Scientist: The target is methionine synthase from the Terrabacteria group, possibly a single domain of it.

Target sequence: MKKSTSFLATAIGSLPHKNPVDAVNLIFETLPDIPVLPQLAKKNQNEDMSSQLNEMIPGVVFDETDKRWYMDQETETFCEELEEFMLDYESIVSDGDMETLEKYAISEERCSSMPLFLDKIKQNKPPFVKGQVIGPFTFATSLVDRDKKCAFYDETLREILVKALTLKALWLLKKFKEASPESQPIIFMDEPTISQYGTSAFITVKKEDVISCFAEIASVLKQHGAIVGVHCCGNSDWSIITESGADILNFDGFYFAESLGLYSSELKKFLENGGKIAWGIIPTLDVDALMAATCESSIKKYEEAISYLVNKGIDKKLIFESTLITPTCGAGSLSVEQAEKAMRLTGELAKALYDNNYSCYR

Starting minibinder: GDEEIEEEFQESKKKLEEKFEILEEMIKEGDPKRFKFLRELSEEMDEFYKKFGEDHDDEELKELLSDYHDLFFEVNINI

Predicted starting complex, target first:
């Protein structure tokens, strides 16, 4: 019997803090039911969404001249690295070799909040705990090969990156389970670049290949007991997410709720099958809107956002039962003061919505 | 004709490149308006590609798209 997520609040992961103690305390104060592992790129660039996940991947190299990570299949050691990686992957995923999984840990340098976060979930035993990885489409399009082509277009490099992200996410899941076995883990794939699918940069990309990458990761994580989400804060073909095997669709409901309504048939099916929508209501990429926002205005924004599905005939009860609340995107680009407002308002909104819309259904 | 289309392509390309330079500066400064600027630029890139992409499938177009993609990623990696 699964715990309910209805009208619980969480966030994407990035925060502007330079002190992990401050970031972790803020998360547990404001988002106690689904605390999220912070990413602190202003503390260390290697905590950004991409660099955080790039350790122990065959062919990933740093170019000191360009100060850029890329993929190189032509190194003398590539074939040996790939063979060892694929054997390790099979041992971990097929045979449950959790000792070998530790080779693929996210280092403390890349995730400075982890020790404090694990201590807090052990103490507080929240009903859920959230972590994230960069999604495979964003990751594979952000890394170019030696010919300056995106790794996504090379089947071997794409497979390596999908499997590497799977191992990193499994490692997060392992750490969360060890610290708080009572907490249901949620793992998100963060995918800003799916907003670019079908546009100029990616006109030749096949939708099925994008979906397949998500589905491979989601399948493994769900077998290990995770709830799986996909986040995109740009306007997108939302059917990519609903067809991916994800349990939670997270999007910018402040600016793109009408666009979501164009997918009402797919969303109705998704929700009826137990899928959930994490509505991004607190506008973290629009500082003026954020600073003007109140709990009252945010309630009205949620009500406006869901109206596009209600008007298409989706039952309000189904929407309420499937609602989570988040900011529209990460808060890492904000000042500390602005990020604190965003996190507090997210938590306050979720509670107010629950009291107004769902408490009579309990 | 062909001369008018090529002139329009070069003028549109130059306008986009000027916007790339503006966005680069916004990224360097951490300007919070870079996200809205990128969203608008993404629409202009898509319109540009729809208008010229079939007739101008060459290294010049590929370089422009690569530069745009690098900026898109750079804006989004730290959110």

The structures here are modeled, so every effect on binding is a prediction, not a measurement.

What does Y68Q/D70E do to the binder?

Colleague: Predicted affinity decreases. Binder Y68 donates or accepts a hydrogen bond at target Q196, whereas the shorter glutamine only grazes Q196 and A201. Binder Y49 also loses target I203. E70 keeps the salt bridge to target R68, so losing the tyrosine is the likelier cause. The starting design remains the current lead.

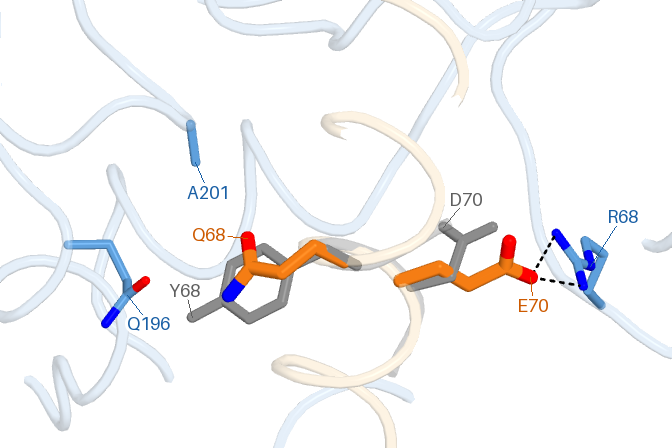
Y68Q/D70E near target R68, Q196 and A201, with old side chains gray, new ones orange and target residues blue. Each close-up shows one of several predicted models, with close polar atoms joined by dashes; a bond that most other predictions lack is treated as absent in the text.

Scientist: What about E6L/L65M?

Colleague: That is inferior by the score, and we drop it. Position 6, in the first helix, has no lasting target contact either way. In the third helix, methionine rests against target S200 just as leucine does. Binder Y49 again loses target I203, but the contacts offer little other explanation.

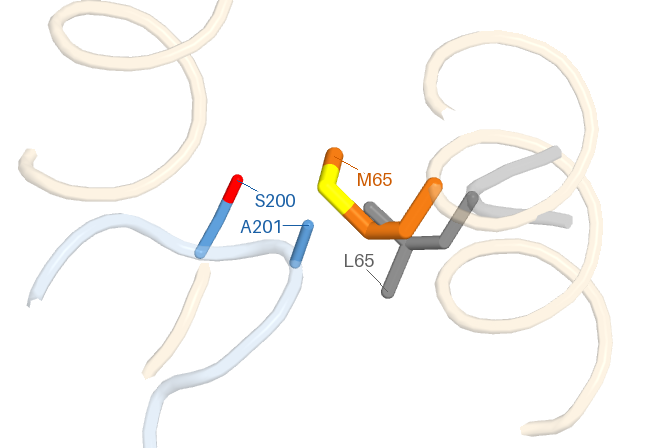
L65M beside target S200 and A201.

Scientist: How does M45S/F72S/I77K fare?

Colleague: Predicted affinity decreases sharply, so the current lead stays. Binder F72 lies across target P192, T193 and Q196, and serine replaces that broad nonpolar contact with a hydrogen bond to Q196. K77 trades contact with target D48 and S50 for a backbone hydrogen bond to M49, while position 45 only brushes target S200 either way. Binder Y49, L65 and Y68 lose contacts too, and a new salt bridge from binder R39 to target D252 doesn't rescue the design. Removing the ring plausibly unseats the third helix.

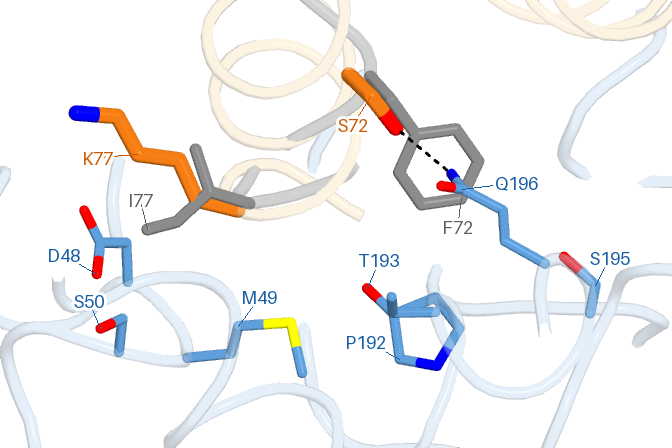
F72S and I77K among target D48, M49, S50, P192, T193 and Q196.

Scientist: And S66Q/N76Y/I79A?

Colleague: It is superior by the score and becomes the current lead. Y76 keeps the asparagine's contact with target P192 and extends to C233, both good partners for an aromatic ring. At the binder's tail, A79 gives up isoleucine's contacts with target L285 and C329, but keeps its backbone hydrogen bond to S14 and adds others to the backbone of A331 and G332. A small side chain may let the tail settle closer. Q66 only skims target K148 and C150, and binder P32 now meets target V287. The edits come together, so none can take sole credit.

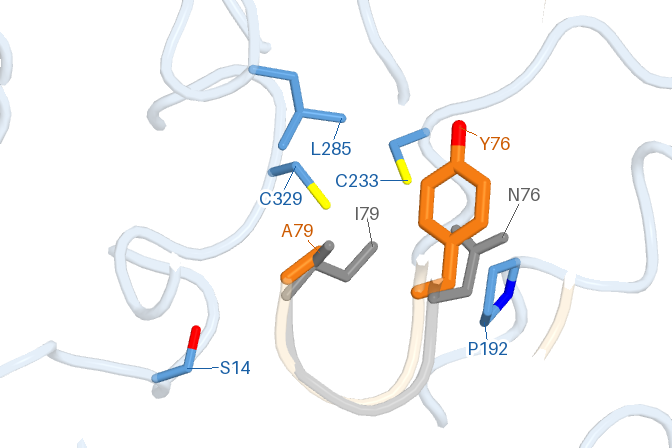
N76Y and I79A with target S14, P192, C233, L285 and C329.

Scientist: From there, what happens with Y49R/I77M?

Colleague: Predicted affinity decreases, and neither edit is kept. Binder R49, in the second helix, still leans on target S200, while M77 holds target D48 but loses S50. Swapping a ring for a flexible, charged chain may give a poorer fit, though these small contact changes don't settle the cause.

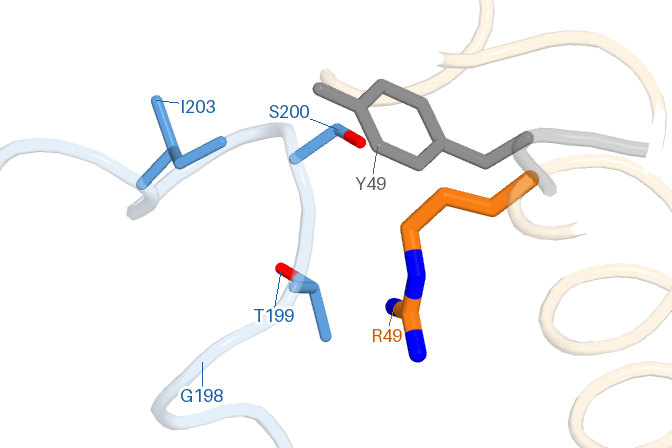
Y49R near target G198, T199, S200 and I203.

Scientist: What does the step F72A/Y76F give?

Colleague: A far inferior design by the score, which we discard. F76 touches target P192 and C233 just as tyrosine does. A72, however, loses target P192 and T193 and hardly reaches Q196. Binder Y68 loses its hydrogen bond to Q196, and binder A79 its bond to target G332. Both steps that put a small residue at 72 fall steeply, suggesting that bulk there supports the surrounding interface.

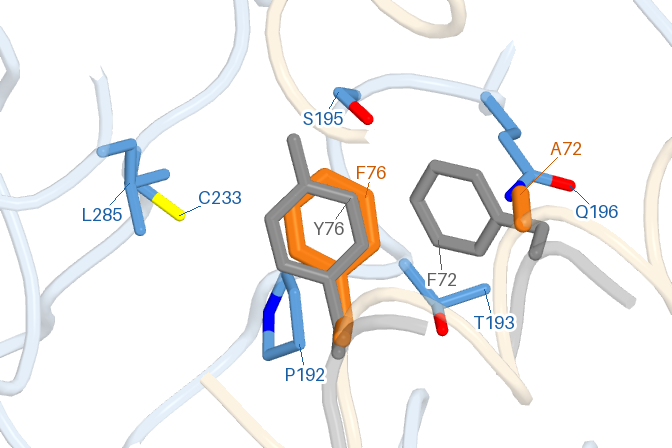
F72A and Y76F facing target P192, T193, Q196 and C233.

Scientist: How about P32M/H69V?

Colleague: Predicted affinity increases, making this the current lead. In the second helix, proline touches only target V287, whereas methionine also reaches L285 and S333. A long nonpolar chain seems suited to that largely hydrophobic patch. V69 gives up histidine's contact with target T141 but stays against F202, a natural partner for valine. Binder R34 gains a hydrogen bond to target S333 as binder F35 loses touch with it, and binder D46 now bonds to target S200's side chain and backbone. Either edit, or both, could be responsible.

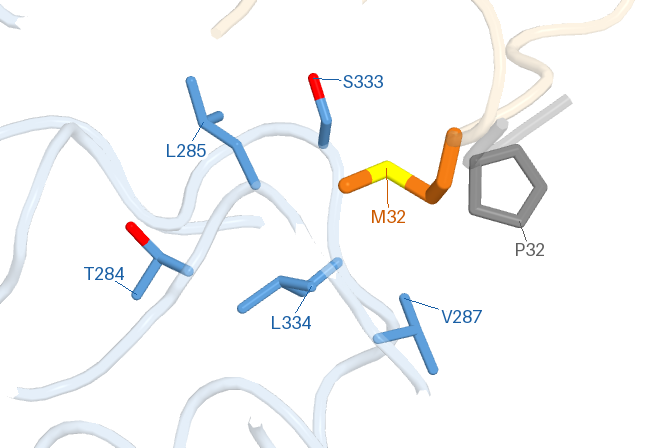
P32M beside target T284, L285, V287, S333 and L334.

Scientist: What follows from K14Q/M45L/I77K?

Colleague: The score is essentially level, so the current lead stands. Binder position 14 stays clear of the target, and 45 remains at the fringe of target S200. K77 has only glancing contact with target D48 and M49. Binder F73 picks up target M49, while binder L65 loses S200. Since lysine at 77 is tolerated here, it seems an unlikely explanation for the steep fall with M45S/F72S/I77K.

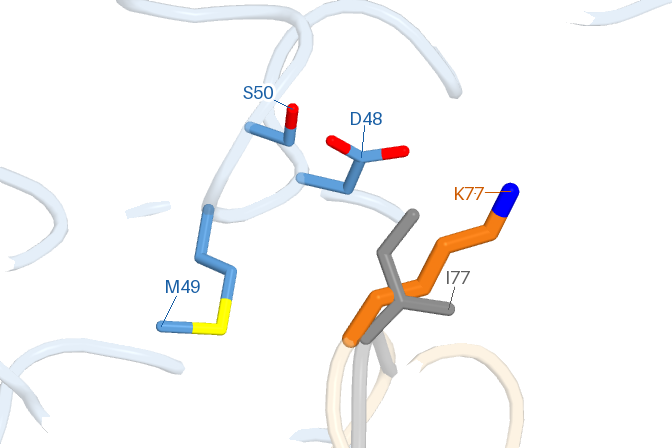
I77K near target D48, M49 and S50.

Scientist: And I77K in the pair E17F/I77K?

Colleague: Predicted affinity is about unchanged, and we keep neither edit. Binder position 17, in the first helix, makes no persistent target contact with either side chain. K77 lies against target D48 as isoleucine does, and binder F73 again gains target M49. Despite the opposite charges, no salt bridge to D48 appears.

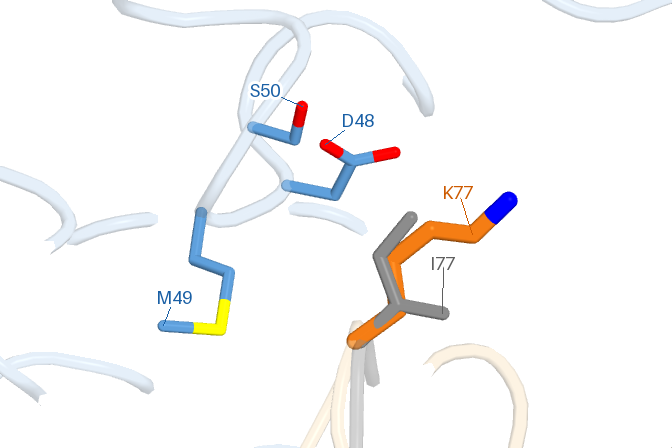
I77K alongside target D48, M49 and S50.

Scientist: What is the effect of M45L/D58L?

Colleague: It ties with the current lead by the score and isn't carried forward. Leucine at 45 grazes target S200 as methionine does, and binder position 58 sits in a loop without stable target contact. That probably leaves the edits little to influence.

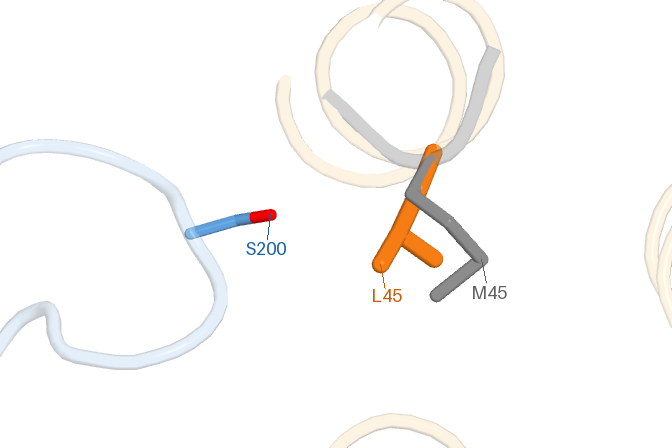
M45L next to target S200.

Scientist: How does V69L/F72L compare?

Colleague: Predicted affinity holds about steady, so the current lead is retained. L69 stays against target F202. L72 loses target P192 but still covers T193 and Q196. Nearby contacts reshuffle around target S200, A201 and F202, and binder N78 loses a hydrogen bond to target S333. Set beside serine and alanine, leucine suggests that position 72 needs hydrophobic bulk more than an aromatic ring.

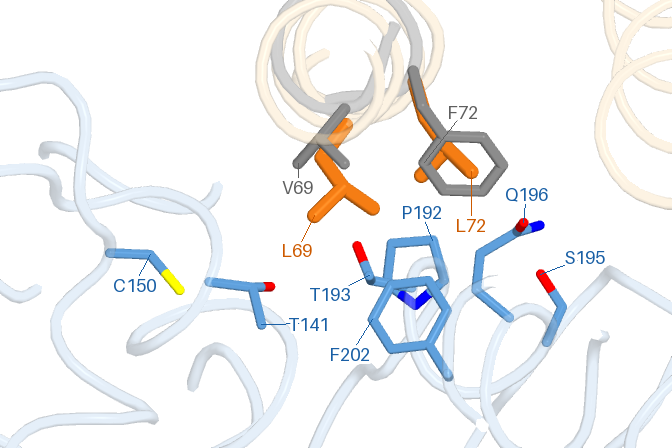
V69L and F72L among target T141, P192, T193, Q196 and F202.

Scientist: What about F35W/I77F/A79M?

Colleague: By the score it is inferior, and we set it aside. W35 keeps the contact with target L285. F77 leaves target D48 and spreads over M49, S50, I134, T138 and S142. M79 touches target G332, but alanine's backbone hydrogen bonds to S14 and G332 are gone. Binder F73 also loses target S50, and binder Y76 loses C233. The larger side chains may displace the binder's tail, costing more than their new contacts return.

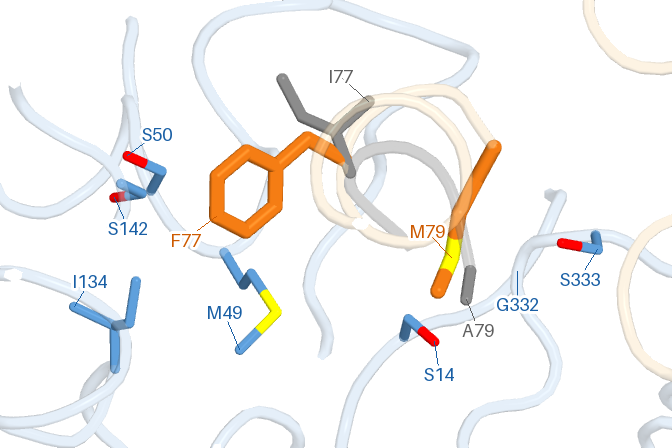
I77F and A79M near target S14, M49, S50, I134, S142 and G332, with the old binder laid onto the new pose.

Scientist: What comes of M32Y/F73Y/I77D?

Colleague: Predicted affinity decreases despite new hydrogen bonds, so the current lead stays. Y32 bonds to target D288 and keeps V287, but abandons L285 and S333. Y73 bonds to target T141 and T193 while losing S50. D77 bonds to target M49 and S50, yet places its negative charge close to target D48. Binder R34 and N78 also lose hydrogen bonds to target S333. Charge repulsion and the weakened hold around S333 are both plausible causes.

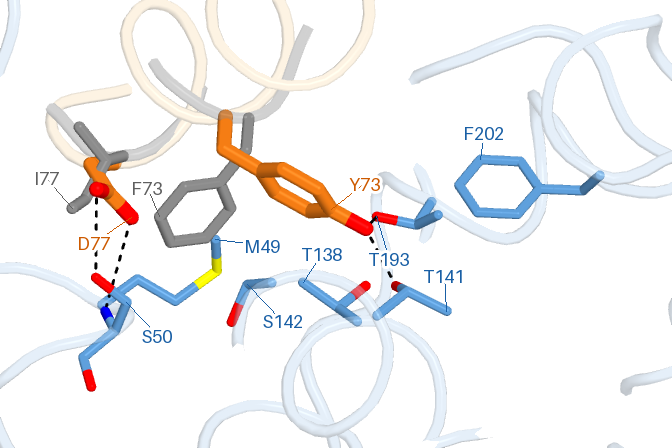
F73Y and I77D with target M49, S50, T138, T141, S142 and T193.

Scientist: And D46S/F73N?

Colleague: There is no appreciable change in predicted affinity, and the pair isn't adopted. S46 loses aspartate's hydrogen bonds to target S200. N73 gives up the ring's contacts with target S50 and T138, keeps S142, and forms hydrogen bonds to T141 and T193. That hydroxyl-rich patch apparently accepts a polar partner too, although a gain at one position could mask a loss at the other.

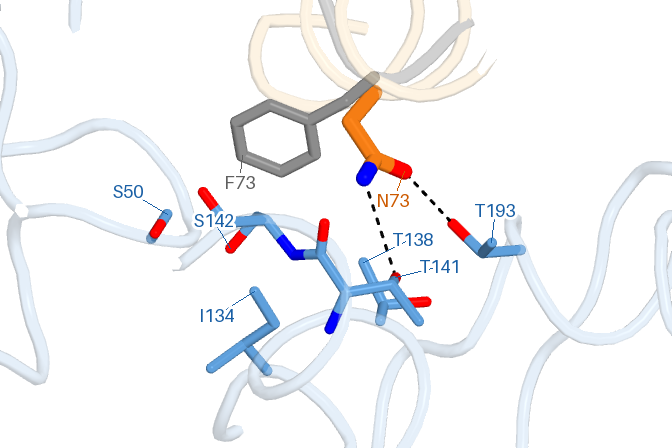
F73N among target S50, I134, T138, T141, S142 and T193.

Scientist: Which design is best overall?

Colleague: The one carrying P32M/S66Q/H69V/N76Y/I79A. It is far superior to the start by the score, and its interface is predicted with confidence.

Its sequence is: GDEEIEEEFQESKKKLEEKFEILEEMIKEGDMKRFKFLRELSEEMDEFYKKFGEDHDDEELKELLQDYVDLFFEVYINA

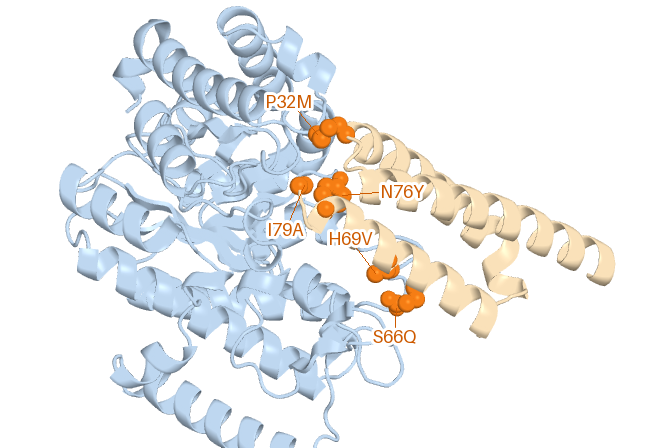
The whole final complex, with the target pale blue, the binder pale orange and side chains that differ from the start as orange spheres.

Scientist: What does this target want from a binder?

Colleague: The predictions favor an interface carried mainly by the third helix, though every inference rests on grouped edits. They favor phenylalanine or leucine at binder 72 over target T193 and Q196, tyrosine at 68 bonding to Q196, and a ring at 76 against P192 and C233. Valine or leucine at binder 69 suits target F202, and an acid at 70 pairs with target R68. Binder 73 accepts phenylalanine or, apparently, asparagine, and 77 accepts isoleucine or lysine.

On either side, they favor methionine at binder 32 against target L285 and V287, and a small residue at 79 whose backbone bonds to target S14 and G332. They weigh against shrinking binder 72, placing an acid beside target D48, and crowding the tail with bulky side chains, even when such edits add hydrogen bonds or contacts.